The target is a bacterial short chain dehydrogenase.

Target sequence: MDAFAAFVISERGTPQVLVNNAGIGRFNPLVDLSLADWDDTMGVNVRSLYLVTRAFLKGMLDAGTGTIVNIASLAGKNGVEGGTAYCASKHAVLGFSKALMLEVRKRGVRVVAVCPGSVATPFAEKGARVRHNRDRVLMAEDVAHAVLATLTASDRAMISELDIRPTNP

Starting binder sequence: EEPRDVIVFPYAFKDDDGNPLLMLAVIDLKENQPVFIVVNFAFDDDDDDFFDDDDDDDDDDDDDVEELLEAARKAKNMREVLLLLLR

All structures and binding changes described here are computational predictions, not experimental observations.

## Step 1: Tyr11, Ala42 and Leu85

Together, the binder replacements p.Tyr11Phe, p.Ala42Gly and p.Leu85Pro are expected to hurt badly. In the starting design, which is the first reference, Tyr11 lies against the target's Phe4 and Phe7, Ala42 against its Ala22, and Leu85 against its Asn21 and Val147. The variant cannot be placed reliably. Glycine may loosen one loop and proline distort another, but their effects cannot be separated.

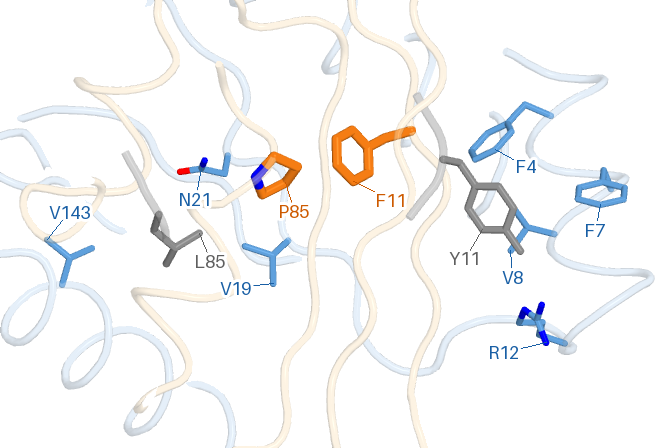
p.Tyr11Phe and p.Leu85Pro overlaid on the reference pose near target Phe4, Phe7 and Asn21, with old side chains gray, new ones orange and target residues blue. Here and below, any dashes link polar atoms that lie close in one sampled model; the text goes by what most predictions agree on, which may be fewer bonds.

## Step 2: Asn40

For p.Asn40Phe alone, a large loss of binding is expected. Asn40, on the binder's third strand, pairs its backbone with target Val19, Asn21 and Ala22 and also hydrogen-bonds to Asn20. No dependable pose emerges with phenylalanine, whose ring offers no side-chain hydrogen bonds and is probably too bulky here.

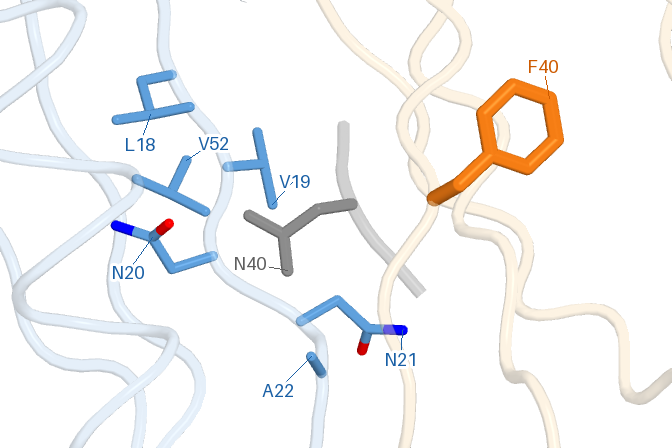
p.Asn40Phe overlaid on the reference pose beside target Val19 through Ala22.

## Step 3: Phe9, Pro34 and Leu82

Combining p.Phe9Glu, p.Pro34Lys and p.Leu82Val is expected to make little difference. Glu9 forms a salt bridge with target Arg12, which phenylalanine only grazes. Lys34, having the backbone NH that proline lacks, pairs with target Gln16 and Val17. However, the shorter Val82 in the second helix loses target Val147, and neighboring Leu85 and Leu86 also shed contacts. Gains and losses may cancel.

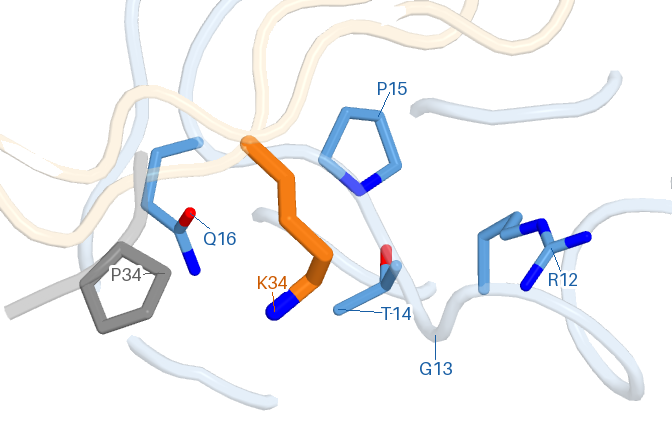
p.Pro34Lys beside target Arg12 through Gln16, with the old binder superposed on the new pose.

## Step 4: Asp44

Predicted binding holds steady with p.Asp44Ser. This binder loop residue keeps its contact with target Ile24 but gives up a salt bridge to Arg26, suggesting that the charge pair contributes little.

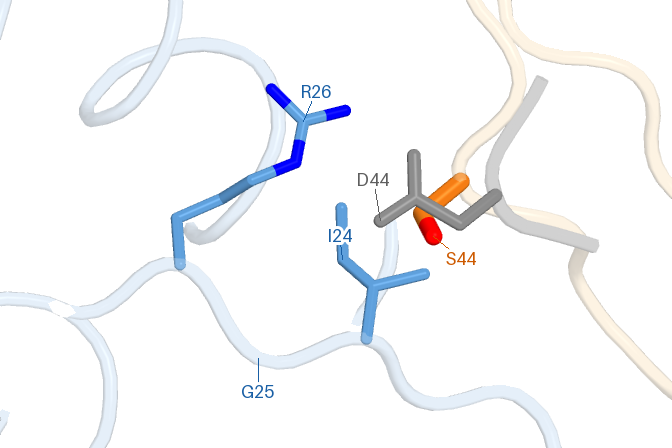
p.Asp44Ser near target Ile24 and Arg26.

## Step 5: Asp17, Asn19 and Glu67

The set p.Asp17Asn, p.Asn19Phe and p.Glu67Phe is expected neither to help nor to hurt. Asn17 removes a negative charge close to target Asp40, and Phe19, on the second strand, adds target Ile24 to the existing Val44 contact. Position 67, in the first helix, loses its faint touch on target Phe123 and Lys126. The contacts do not explain why the apparent gains bring no benefit.

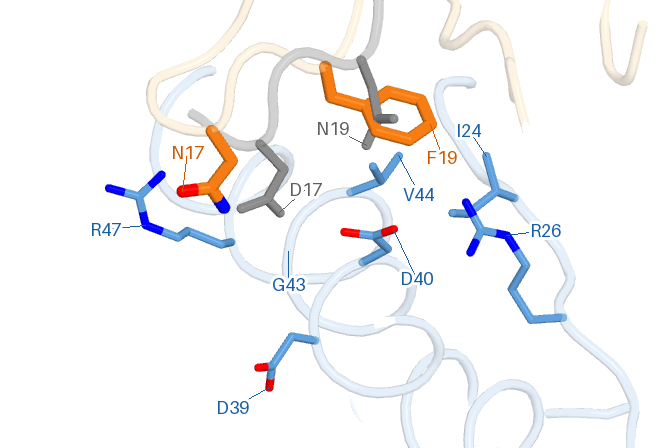
p.Asn19Phe and p.Asp17Asn near target Ile24, Asp40 and Val44.

## Step 6: Tyr11, Phe36 and Val38

Making p.Tyr11Leu, p.Phe36Ser and p.Val38Tyr together is expected to hurt. In the reference, Phe36 covers target Val8 and Arg12 through Pro15, while Val38 nestles against target Pro15, Leu18 and Phe56. The variant's placement is uncertain. Removing the rings at 11 and 36 could leave gaps, and tyrosine could crowd position 38; any of these might be responsible.

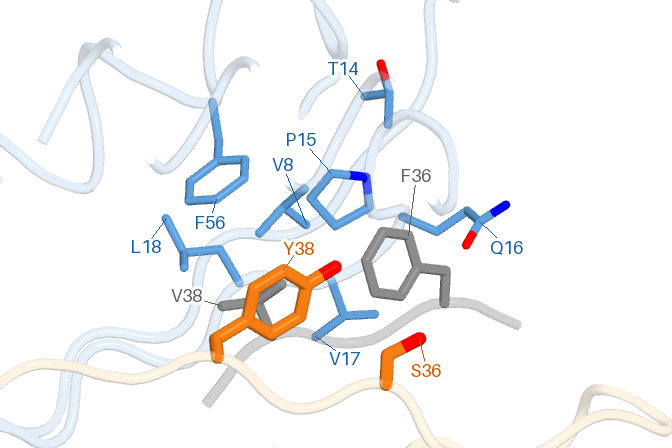
p.Val38Tyr and p.Phe36Ser overlaid on the reference pose near target Val8, Pro15, Leu18 and Phe56.

## Step 7: Phe13, Phe41 and Ala42

Weaker binding is expected from p.Phe13Ile, p.Phe41Asn and p.Ala42Tyr. The binder adopts a different pose, with position 13 losing target Met1 and position 41 its light contact with target Asn21 and Ala22. Tyr42 leaves Ala22 for the target's Gly43 and Val44, hydrogen-bonding to its Asp40 and Arg47. These new contacts apparently do not compensate for the original arrangement.

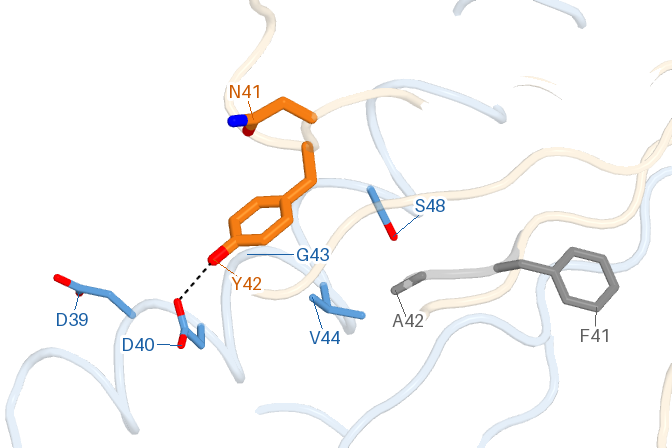
p.Ala42Tyr and p.Phe41Asn near target Asp40, Gly43 and Val44, with the old binder superposed on the new pose.

## Step 8: Asp17, Phe36 and Arg79

The replacements p.Asp17Asn, p.Phe36Gln and p.Arg79Gly are expected to hurt severely, and the model finds no trustworthy pose. Asn17 was tolerated in step 5, so suspicion falls on the others. Glutamine removes the ring lying over target Arg12 through Pro15. Arg79 only brushes target Glu141, but glycine could destabilize the binder's second helix.

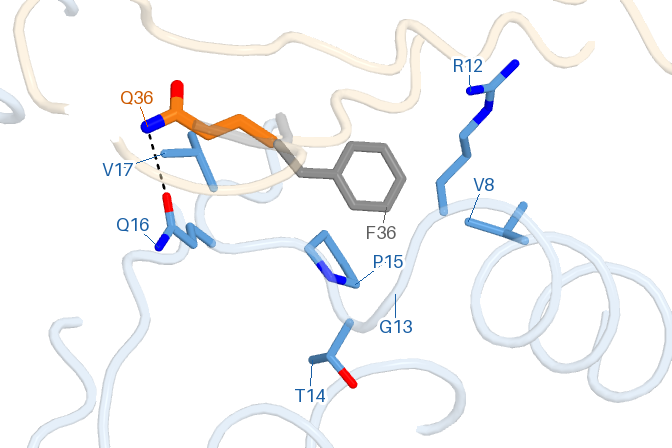
p.Phe36Gln beside target Val8 and Arg12 through Val17.

## Step 9: Phe36

On its own, p.Phe36Tyr is expected to help greatly, and the variant becomes the reference. Tyrosine keeps the ring against target Arg12 through Pro15 and the backbone pairing with Gln16 and Val17, while adding a hydrogen bond to the backbone of Gly13. Its hydroxyl plausibly anchors the ring to this target loop. The ring's contact with target Val8 lapses, and binder Tyr11 moves from target Phe4 toward Glu11 and Arg12.

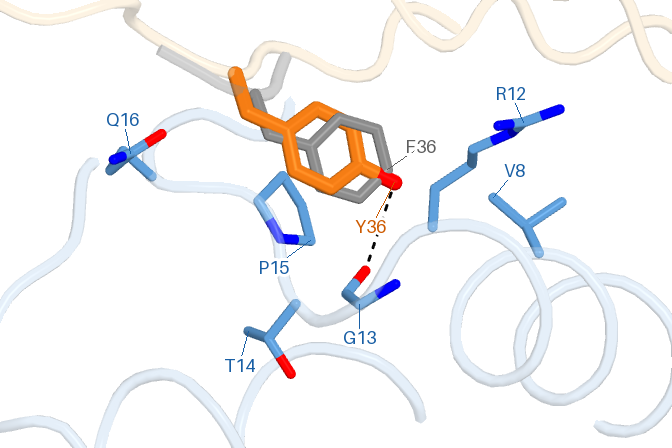
p.Phe36Tyr beside target Val8 and Arg12 through Gln16.

## Step 10: Pro34, Lys74 and Met78

Added to Tyr36, p.Pro34Arg, p.Lys74Glu and p.Met78Leu are expected to help, and all are carried into the new reference. Where proline only skims target Gln16, Arg34 pairs with Gln16 and Val17 and hydrogen-bonds to the backbone of Arg12 and Thr14. Leu78 sits more firmly against target Leu148 than methionine does, while position 74 makes no lasting contact either way.

The pose shifts, and the third strand's pairing slides by two residues. Tyr36 now pairs with target Val17 and Val19 and meets Val8, Pro15 and Phe56, retaining its bond to Gly13. Binder Asp17 no longer sits by target Asp40 and forms a salt bridge with Arg47. Arg34 is an attractive explanation for the gain, but it is not isolated, and the step 3 variant with Lys34 makes similar backbone bonds without net benefit.

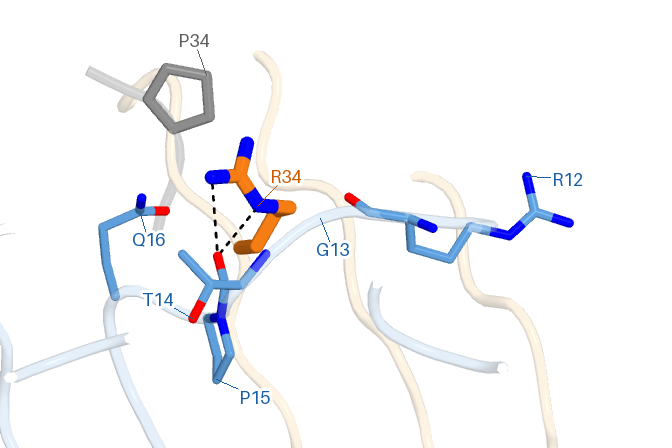
p.Pro34Arg beside target Arg12 through Gln16, with the old binder superposed on the new pose.

## Step 11: Phe9

No appreciable change is expected from p.Phe9Tyr. Either ring, on the binder's first strand, rests against target Arg12, and the added hydroxyl finds no partner on the target.

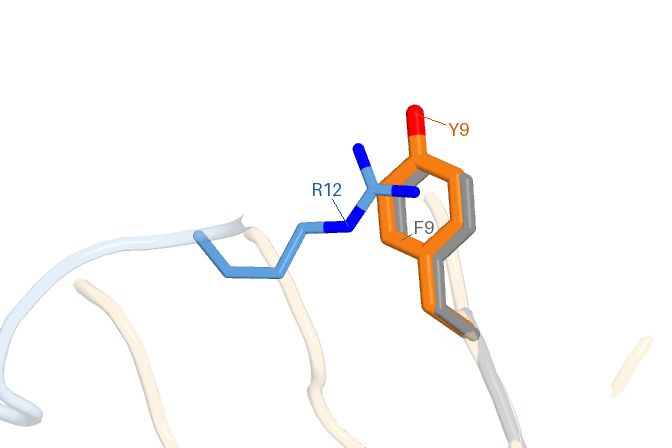
p.Phe9Tyr beside target Arg12.

## Step 12: Ala25, Gln33 and Val39

Predicted binding falls sharply with p.Ala25Val, p.Gln33Lys and p.Val39Glu. In the reference, Gln33 leans on target Gln16, while Ala25 lightly touches target Arg12, and Val39 target Asn21 and Ala22. The variant sits differently, and none of these positions keeps a stable contact. Adding charges to the pairing strand may be the cause.

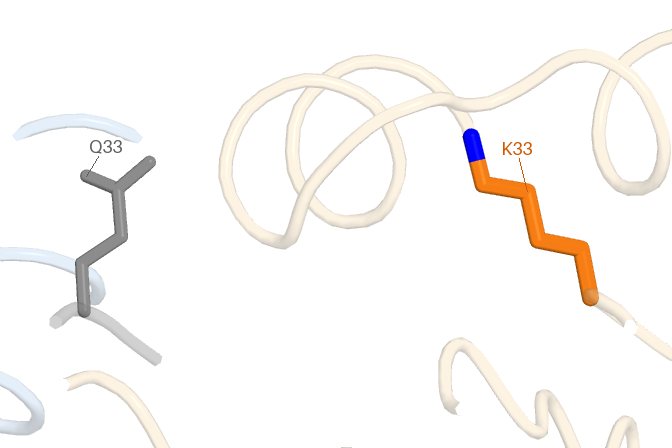
p.Gln33Lys with the old binder superposed on the new pose and no target residue near enough to draw.

## Step 13: Gln33, Val35 and Val39

The combination p.Gln33Lys, p.Val35Ile and p.Val39Glu is expected to hurt heavily. The pose again differs and all the replaced positions disengage, including 35, where valine lies against target Val17. Lys33 and Glu39 are shared with step 12, which points to one or both. Glutamate is a plausible culprit because it favors strands less than valine does, but it is never tried alone.

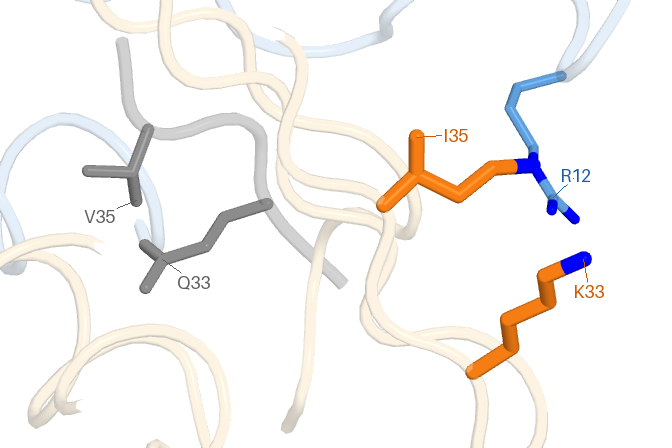
p.Gln33Lys and p.Val35Ile with target Arg12, the old binder superposed on the new pose.

## Step 14: Phe9, Tyr36 and Leu83

A large setback is expected from p.Phe9Trp, p.Tyr36Arg and p.Leu83Tyr, which yield no credible pose. Arginine puts a flexible, charged chain where tyrosine fits among target Val8, Pro15 and Phe56, probably a poor match. The larger side chains could also crowd target Arg12 at position 9, or target Ala140 and Glu141 at position 83.

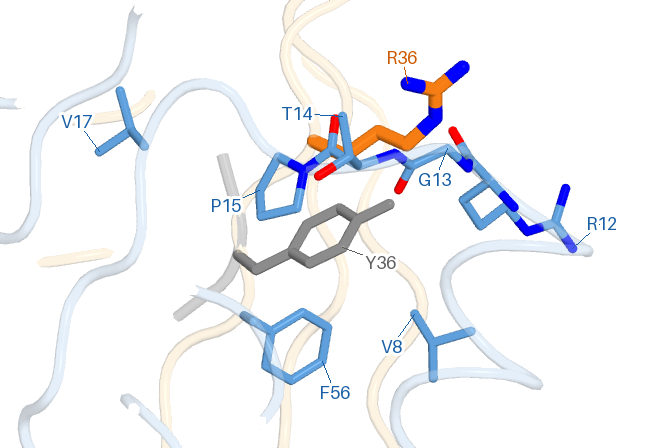
p.Tyr36Arg overlaid on the reference pose near target Val8, Gly13, Pro15 and Phe56.

## Step 15: Phe13, Lys14 and Arg34

Together, p.Phe13Met, p.Lys14Ser and p.Arg34Ala are expected to hurt considerably. The binder settles in another pose, where Met13 lacks phenylalanine's contacts with target Met1, Phe4 and Val52, and Ala34 lacks all of arginine's hydrogen bonds. Position 14 has no persistent contact before or after. Losing either the ring or the arginine could account for the result.

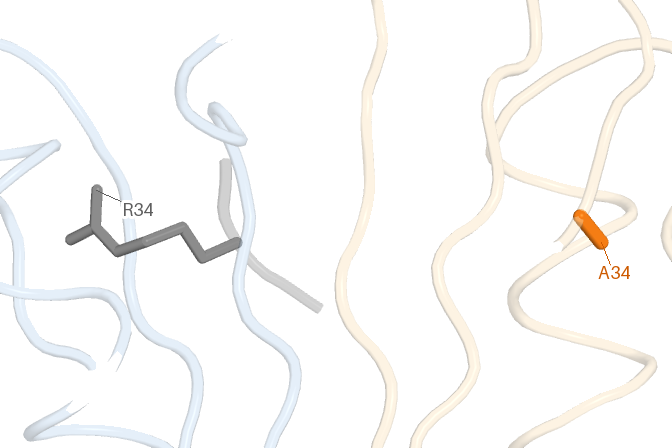
p.Arg34Ala with the old binder superposed on the new pose and no target residue near enough to draw.

## Step 16: Asp17, Ala25 and Leu86

With p.Asp17Glu, p.Ala25Arg and p.Leu86His, much weaker binding is expected. Glu17 preserves the salt bridge to target Arg47, but Arg25 brings a positive charge against target Arg12. His86 keeps target Val119 and Val143 and gains Ala140, yet loses Ile71 and Pro116, and the backbone bond to target Asn21 passes to binder Leu85. Charge repulsion and a polar ring in a hydrophobic pocket are both likely contributors.

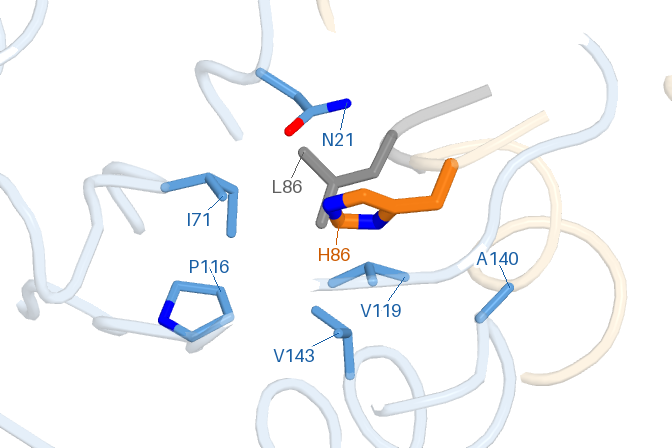
p.Leu86His among target Asn21, Ile71, Pro116, Val119, Ala140 and Val143.

## What the predictions favor

The best design is the step 10 reference, carrying p.Pro34Arg, p.Phe36Tyr, p.Lys74Glu and p.Met78Leu. Its interface is modelled with confidence, and it is expected to bind far better than the starting design.

Final binder sequence: EEPRDVIVFPYAFKDDDGNPLLMLAVIDLKENQRVYIVVNFAFDDDDDDFFDDDDDDDDDDDDDVEELLEAAREAKNLREVLLLLLR

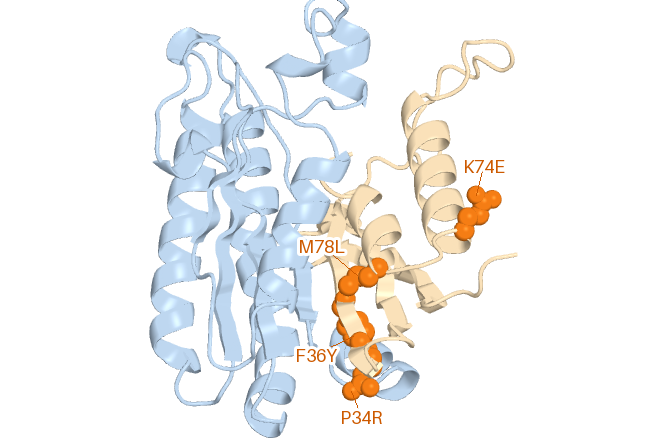
The final complex, with the target pale blue, the binder pale orange and side chains that differ from the start as orange spheres.

The predictions favor a binder strand that pairs, through positions 34, 36 and 38, with the target's backbone from Gln16 to Ala22. The clearest preference is tyrosine at binder position 36, combining an aromatic ring with a hydrogen bond to target Gly13. Arginine at 34 suits the same target loop, though it is only assessed alongside other replacements.

Hydrophobic contacts flank this strand. Binder Tyr11 and Phe13 cover the target's N-terminal helix, leucines 78, 82 and 83 line its helix from Ala140 to Leu148, and Leu86 fills the pocket by its Ile71 and Pro116. Binder positions 9 and 44 appear more forgiving.

The predictions argue against bulk at binder position 40, as tested in the starting pose. With less certainty, since the replacements come in groups, they also discourage losing the ring at 13 or 36, combining Lys33 with Glu39, placing a positive charge at 25 and putting a polar side chain at 86.